Nanobody design against a bacterial GGDEF domain-containing protein

The target was a bacterial protein containing a GGDEF domain, a fold associated with cyclic di-GMP signalling. Its site combined a surface of strands with a neighbouring helix and a charged loop.

Target sequence: MASTSFYEQGSKLLTPSAFEFVLDTELKRAVRSQSFLTLVVLEAAREWDGMTVTADDGTVHEVAQIIGREVRDTDLLGHTDRGTVALVLLDADFEHSTRVIDRLISRIENYEFPTALRVAVGAACYPTHAVDAETLKRQAMSRPIAQWRGGPSHDRTSDRN

Starting nanobody: QVQLQESGGGLVQAGDSLRLSCAASGRTLSSYAMGWFRQAPGKEREFVAGIKGLLDITHYADFVKGRFTISRDNVKNTVYLQMNSLKPEDTAVYYCAAARRGRAGIRESDVDYWGQGTQVTVSS

Here is the predicted structure of the unmutated complex.
């Protein structure tokens, strides 16, 4: 177990080690109850001088707040890596999870971030795509199911990106 | 069973460019941090460049100073290192690396798979 922190800054946003622990635990429960579980990974980055670099923690927290308004209190949300938020949708098969993901994409796409961003989402469902946590994470990261650009609309008023 | 196979090394003159490739076989490594390390004779192996994530987030060692560019092609399951403005001090064996739990700035201790290495020699 990680040292003493399960959550970042008094939120429901799990730390990386806490998220791993909870994912493993919930996956074991899903196996025993023969229920579905979907892992969703959202990654944000900015382009800077020809390089793609990690979005800052402030941007990640804004994304996490948007997600938090759209999911149940029982769904699990973690800041799992730099620029990365992960979400566990409990009792959600892939078709149901896709509808949730589409709503999240719409909310995030329409949010005006202060900096230009690239955003991608991947997802995988137990047992549809994987039967253990390692494979589930690998499948969720195998390719984006959606990508888009966000940020301020300053330059976008003449450019419908 | 995962294997990493490097290619593109060789002997070049200072100021020249080379492109290294690392083809992965066995399984898709899309969730892995992929990257390059190098080892000159008598020196410790050191990180050069890494790439990770759905958005191809990159990290470079300070000595790279914009001369090298890492990229990958997930369809071909291949990682590339474009090396420009080569210097004699870039002479080393270059190793491809994959780390399941690594960041783009890969720690050597986190590497799960190594390639065999390819020699790069830069003459004055």
């Amino acid at each position: 177990m990680a040292s003493t922190s399960f959550y970042e800054q008094g939120s429901k946003l799990l730390t990386p080690s806490a998220f791993e622990f909870v994912l493993d635990t919930e996956l074991k429960r899903a196996v025993r109850s023969q229920s579905f579980l979907t892992l969703v990974v959202l990654e944000a980055a900015r382009e800077w001088d020809g390089m793609t670099v990690t979005a800052d923690d402030g941007t990640v927290h804004e994304v996490a707040q948007i997600i938090g308004r759209e999911v149940r209190d029982t769904d699990l949300l973690g800041h799992t890596d730099r620029g990365t938020v992960a979400l566990v949708l409990l009792d959600a098969d892939f078709e149901h999870s896709t509808r949730v993901i589409d709503r999240l994409i719409s909310r995030i796409e329409n949010y005006e971030f202060p900096t230009a961003l690239r955003v991608a989402v991947g997802a995988a469902c137990y047992p549809t795509h994987a039967v253990d946590a390692e494979t589930l994470k690998r499948q969720a990261m195998s390719r984006p199911i959606a990508q888009w650009r966000g940020g301020p609309s300053h330059d976008r008023t003449s450019d419908r990106n | 069973q995962v294997q990493l196979q490097e290619s593109g090394g060789g002997l070049v003159q200072a100021g020249d460019s080379l492109r290294l490739s690392c083809a992965a076989s066995g399984r898709t490594l899309s969730s892995y941090a992929m990257g390059w390390f190098r080892q000159a004779p008598g020196k410790e192996r050191e990180f050069v460049a890494g790439i990770k994530g759905l958005l191809d987030i990159t990290h470079y060692a300070d000595f790279v100073k914009g001369r090298f560019t890492i990229s990958r092609d997930n369809v071909k399951n291949t990682v590339y290192l474009q090396m420009n403005s080569l210097k004699p001090e870039d002479t080393a064996v270059y190793y491809c690396a994959a780390a399941r739990r690594g960041r783009a700035g890969i720690r050597e201790s986190d590497v799960d798979y190594w390639g065999q290495g390819t020699q790069v020699t830069v003459s004055s």

Numbering runs sequentially along each chain, not by an antibody scheme. All structures and outcomes here were computed rather than measured, so real binding may differ.

At the start, binder L54 and L55 in CDR2 made backbone hydrogen bonds to target E43 and lay against the strand around A120. Binder K52 paired with target D81, and R100 with target E134. Binder R27 and R103 sat near the like charges of target R138 and R82, respectively.

1. Carrying K52E+L55I, the binder was predicted to interact more weakly than the starting design, which remained the working design. No reliable pose emerged. The CDR2 change K52E put an acid where lysine had paired with target D81, and isoleucine's branching may have fitted poorly against target R118 to A120.

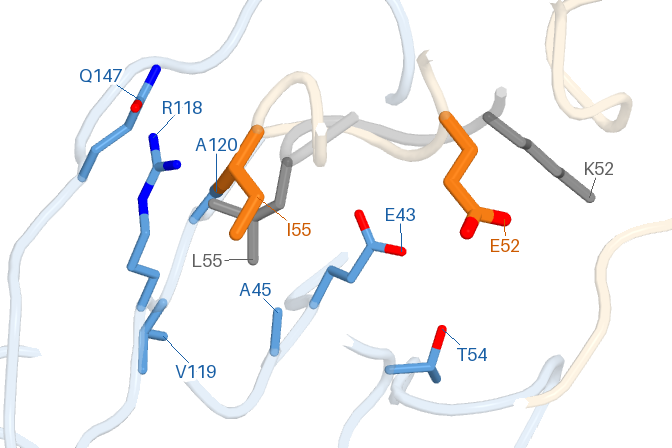
L55I and K52E near target E43, T54 and R118 to A120, with old side chains gray, new ones orange and target residues blue. The close-ups each come from a single predicted structure, whose polar contacts are dashed; the text follows the consensus of the predictions, so the two can differ.

2. With R101G+R103E in CDR3, association was predicted to be favored over the working design, and both changes were kept. R101 had made no lasting contact, and glycine only grazed the target. E103 formed a salt bridge with target R82 and a hydrogen bond to T54, so turning repulsion into attraction probably helped.

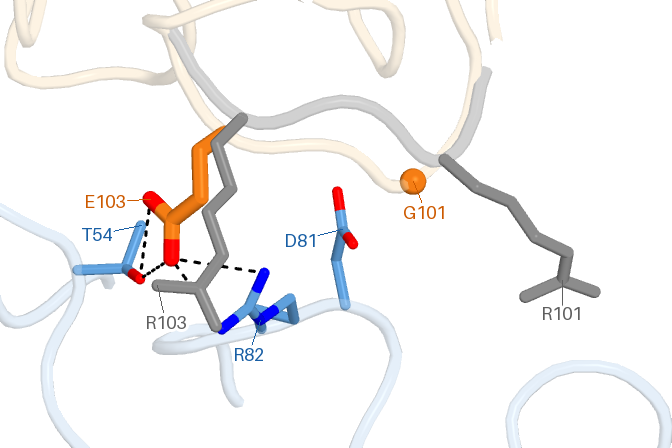
R103E and R101G near target T54, D81 and R82, with the old binder laid onto the new pose.

3. The D56G+E103S variant was expected to be less able to bind and was set aside. D56 in CDR2 had had no stable contact to lose. Serine at 103, however, gave up the bonds to target R82 and T54, making it the likelier cause.

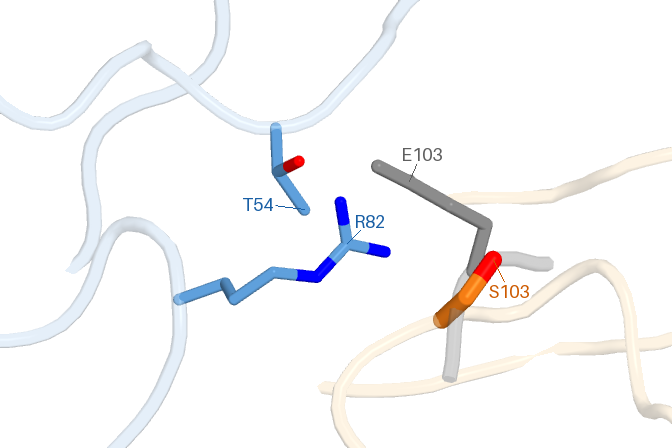
E103S beside target T54 and R82.

4. S30Y+L55H was modelled as much looser than the working design, with no dependable pose. Tyrosine added bulk where S30 in CDR1 had touched target M141, and histidine brought a polar ring to leucine's contacts with target A45, V119 and A120. Either could have been responsible.

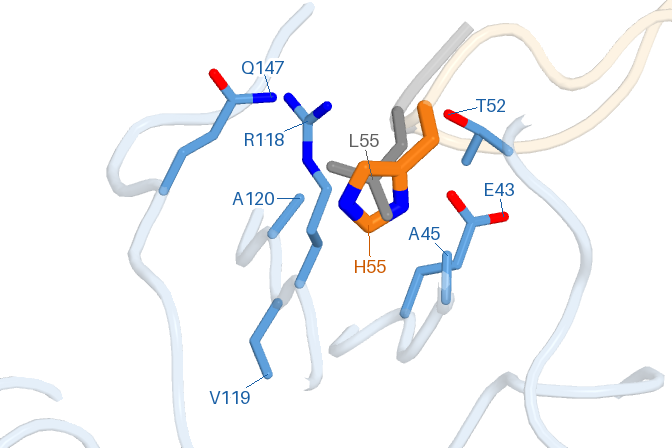
L55H among target E43, A45 and R118 to A120.

5. Carrying L54W+L55M, the binder was predicted to form a far weaker interaction, and it found no convincing pose. L54 had nestled against target A120, V121, M141 and P144. Both replacements were hydrophobic, which suggested that shape mattered as well.

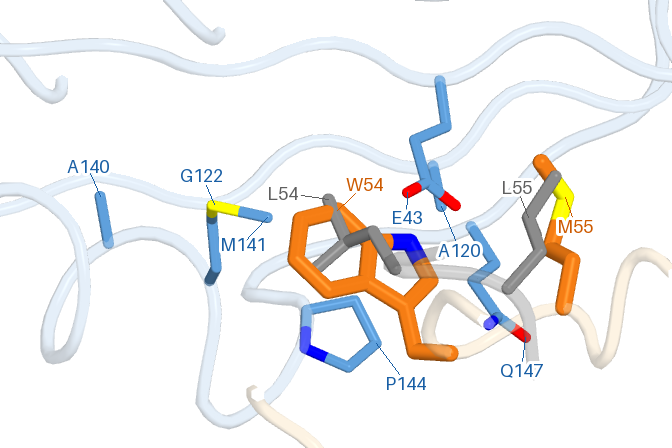
L54W and L55M near target E43, A120, M141 and P144.

6. For K52G+R100H, the computed association was more favorable, and this candidate became the working design. K52 had by then rested on target T54, while R100 had lacked a steady partner. Glycine just brushed target E43, and histidine lay against E134.
The pose shifted: binder T58 gained backbone hydrogen bonding with target T52, although CDR1 lost contacts with target R138 and M141. Removing the lysine may have let CDR2 settle against that strand.

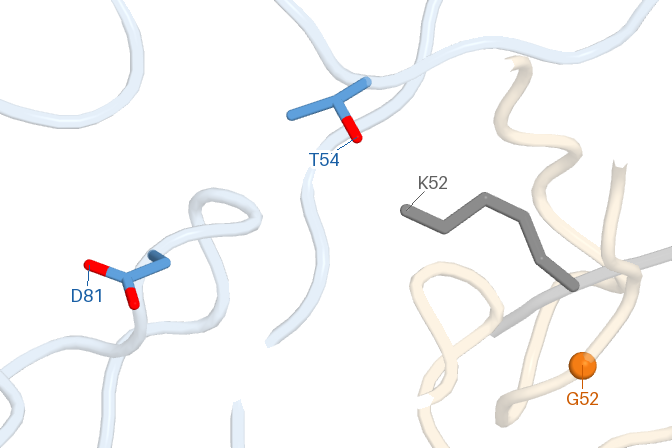
K52G near target T54 and D81.

7. Y32L+G101D was predicted to leave the binder better able to bind, and both changes were carried forward. Leucine in CDR1 lost tyrosine's contact with target R138, which binder H100 picked up. D101 formed salt bridges with target R82 and K137, as did binder E103. Added negative charge plausibly suited this basic patch.

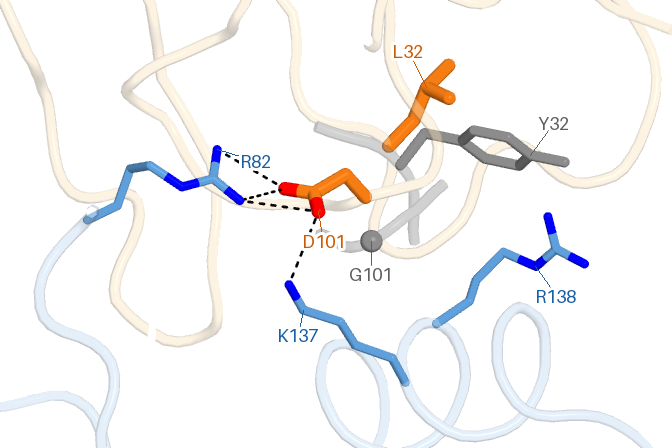
G101D and Y32L near target R82, K137 and R138.

8. I57S+H100R came out much looser in the prediction and was dropped. In CDR2, serine hydrogen-bonded to target E43 but gave up isoleucine's packing on A45 and V53. R100 gained a backbone hydrogen bond to target R138 while bringing like charges together. The pose moved, breaking the bond from binder L55 to target E43 and the salt bridge from binder D101 to target R82.

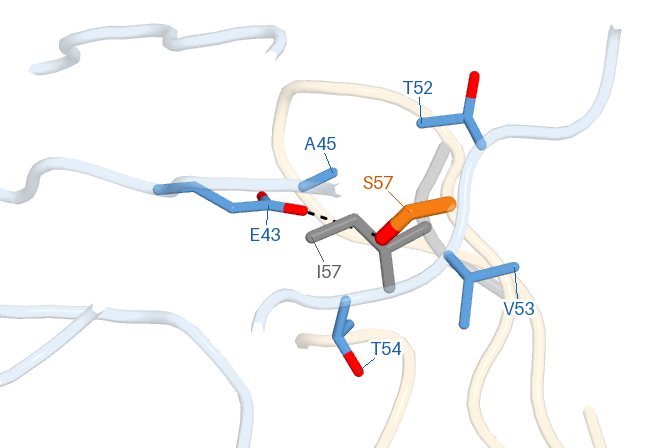
I57S near target E43, A45, T52 and V53.

9. Carrying S31N+L54H, the binder was expected to interact far more weakly than the working design. No pose could be trusted. S31 in CDR1 had touched target S142, and L54 had occupied a largely nonpolar spot by target V121, M141 and P144, probably a poor home for histidine.

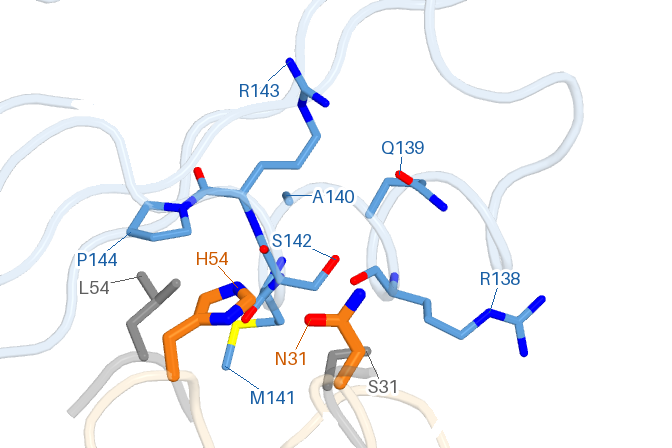
L54H and S31N near target R138 to P144, with the variant laid onto the earlier pose.

10. With L55F+E103S, association was predicted to be strongly disfavored, and no clear pose formed. Phenylalanine enlarged the side chain lying on target R118 to A120. Serine removed a glutamate that had hydrogen-bonded to target T80 and T84 and paired with R82 and K137.

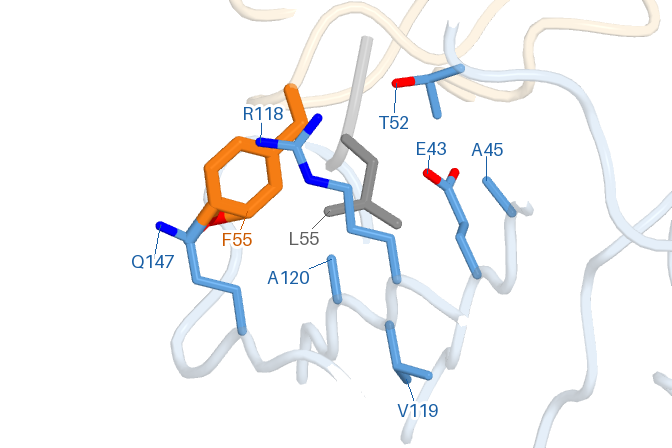
L55F beside target E43 and R118 to A120.

11. The S31T+L55F+D101S variant was computed to be much less able to bind, again without a reliable pose. Besides the ring at 55, it added a branch next to target S142 and removed the charge that had paired D101 with target R82 and K137. These effects could not be separated.

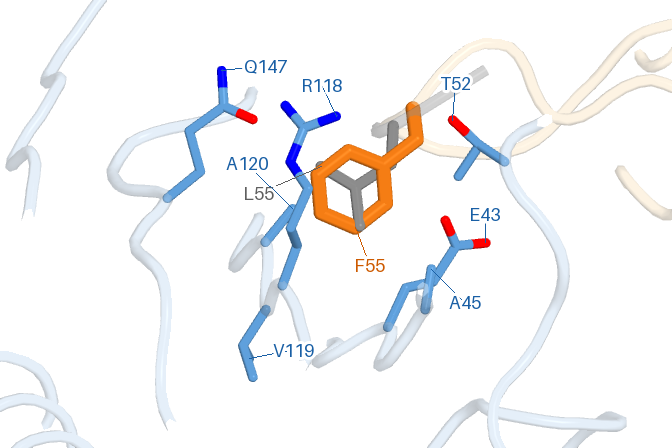
L55F near target E43, A45 and R118 to A120.

12. S30M+G52L was predicted to bind far more loosely and yielded no settled pose. Neither original residue had been in steady contact, so lost contacts did not explain the result. Leucine may have filled space that glycine had freed for CDR2.

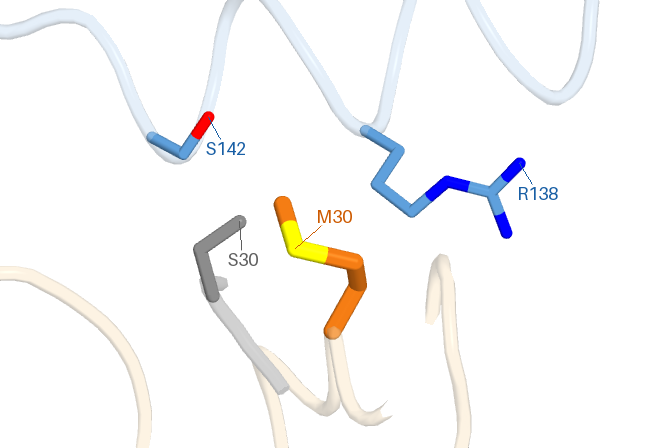
S30M near target R138 and S142, with the variant laid onto the earlier pose.

13. Carrying A33G+E103S, the binder had a much weaker modelled interaction. Position 33 in CDR1 made no steady contact either way, though glycine may have loosened the loop. S103 still touched target R82 but lost glutamate's salt bridges and its hydrogen bonds to target T80 and T84. Binder D101 also let go of target K137.

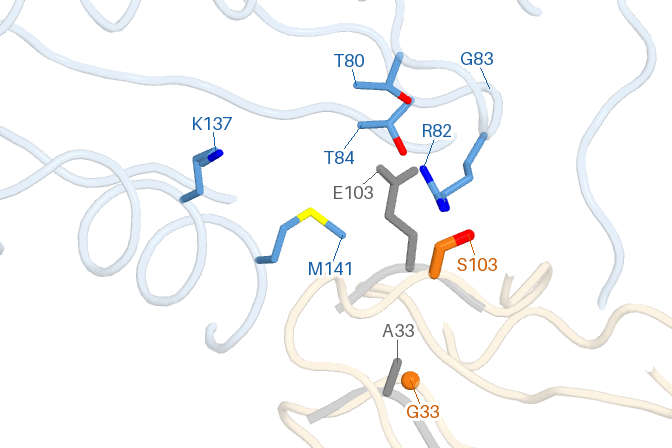
E103S and A33G near target T80, R82, T84 and K137.

14. For L55F+D101K+R107G, predicted association was heavily disfavored, with no credible pose. Alongside the bulkier residue at 55, lysine placed positive charge where D101 had met target R82 and K137. Glycine removed the CDR3 salt bridge from R107 to target D81.

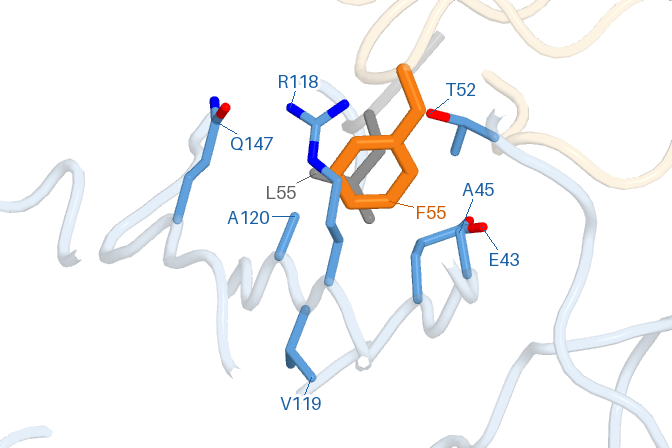
L55F with target E43, T52 and R118 to A120.

15. S31N+L55F was expected to leave the binder far less able to bind, and its pose was unresolved. CDR3 was unchanged, pointing to poor fit at target S142, along R118 to A120, or both.

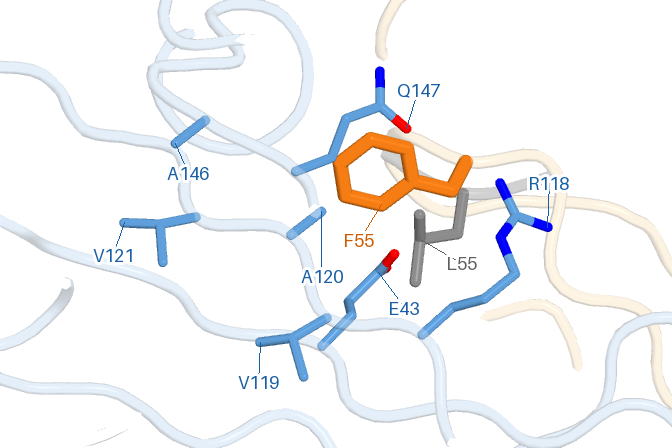
L55F near target E43, R118 to V121 and Q147, with the variant laid onto the earlier pose.

16. T58V+D101G+D110E was predicted to bind more tightly and became the working design. V58 in CDR2 kept the backbone pairing with target T52 and traded threonine's additional hydrogen bond for packing on M51. In CDR3, the longer E110 reached target R82 for a salt bridge, and D112 gained one with target R138.
These gains apparently outweighed the loss of D101's salt bridges, E103's link to target K137 and H100's contact with target R138. No single change could be credited.

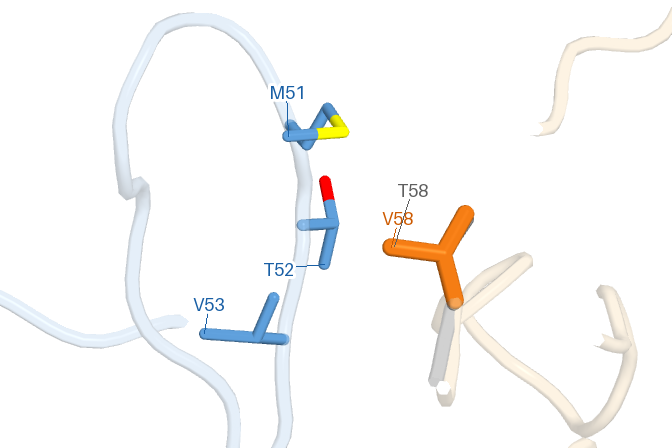
T58V beside target M51, T52 and V53.

17. Carrying L55F+I57L, the binder was predicted to interact far more weakly, and neither change was kept. F55 retained the backbone bond to target E43 and added contacts with A45 and T52, while L57 exchanged target A45 for T52. The contacts did not account for so large a drop.

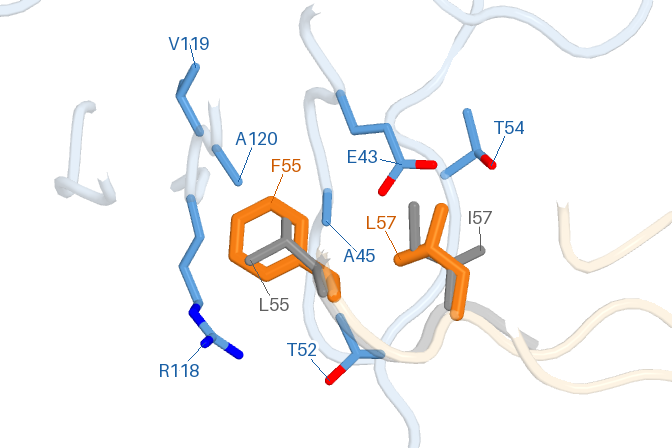
L55F and I57L near target E43, A45, T52 and R118 to A120.

18. With E103Y+I106D in CDR3, the computed association was strongly disfavored relative to the working design. Tyrosine lay on target D81 and abandoned glutamate's bonds to T80, T84 and R82. D106 made a salt bridge to target R82, but binder G105, R107 and E110 lost their contacts with it. An acid elsewhere in the loop did not appear to replace E103.

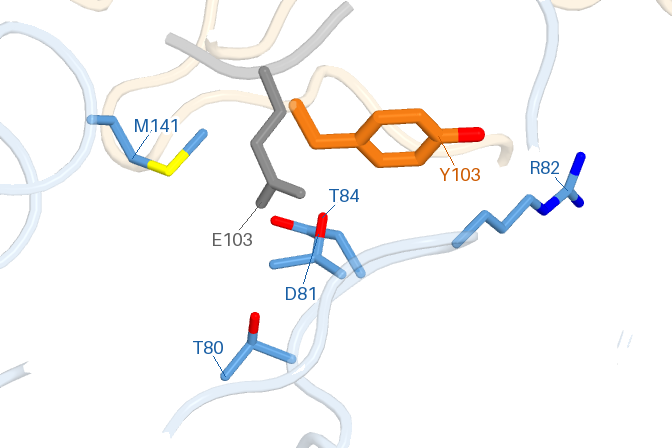
E103Y near target T80, D81, R82 and T84.

The best design was candidate 16, which differed from the start by Y32L+K52G+T58V+R100H+R101G+R103E+D110E. It had a confidently modelled interface and was predicted to bind far better than the starting nanobody.

Final sequence: QVQLQESGGGLVQAGDSLRLSCAASGRTLSSLAMGWFRQAPGKEREFVAGIGGLLDIVHYADFVKGRFTISRDNVKNTVYLQMNSLKPEDTAVYYCAAAHGGEAGIRESEVDYWGQGTQVTVSS

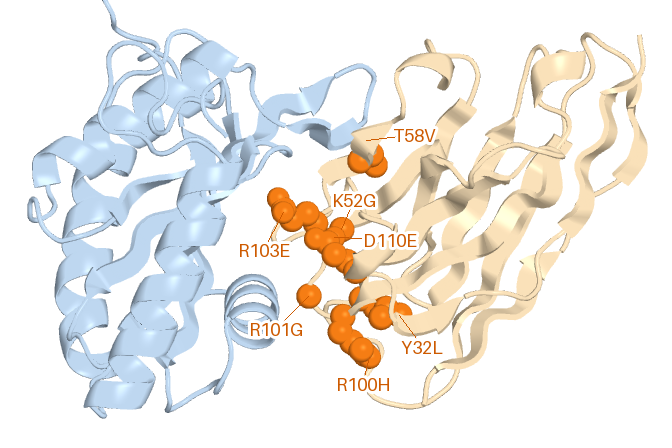
The whole final complex, with the target pale blue, the binder pale orange and side chains that differ from the start as orange spheres.

The predictions favored a compact, hydrophobic CDR2 on this target's strands. Binder L54 and L55 made backbone bonds to target E43 and packed around A120, I57 covered target A45 and V53, and V58 and framework Y60 met target M51. Glycine at binder position 52 accompanied backbone pairing between position 58 and target T52. Every candidate replacing L54, L55 or I57 fared worse, although none tested such a change alone.

In CDR3, the predictions favored well-placed acids: E103 against target T80, T84 and R82, E110 against target R82, and D112 against target R138. Binder R107 supplied the opposite charge for target D81, while the acid at 101 was dispensable in the company of T58V+D110E. They argued against rings at 54 or 55, restoring bulk at 52, losing the glutamate at 103, and adding positive charge toward target R82, K137 and R138.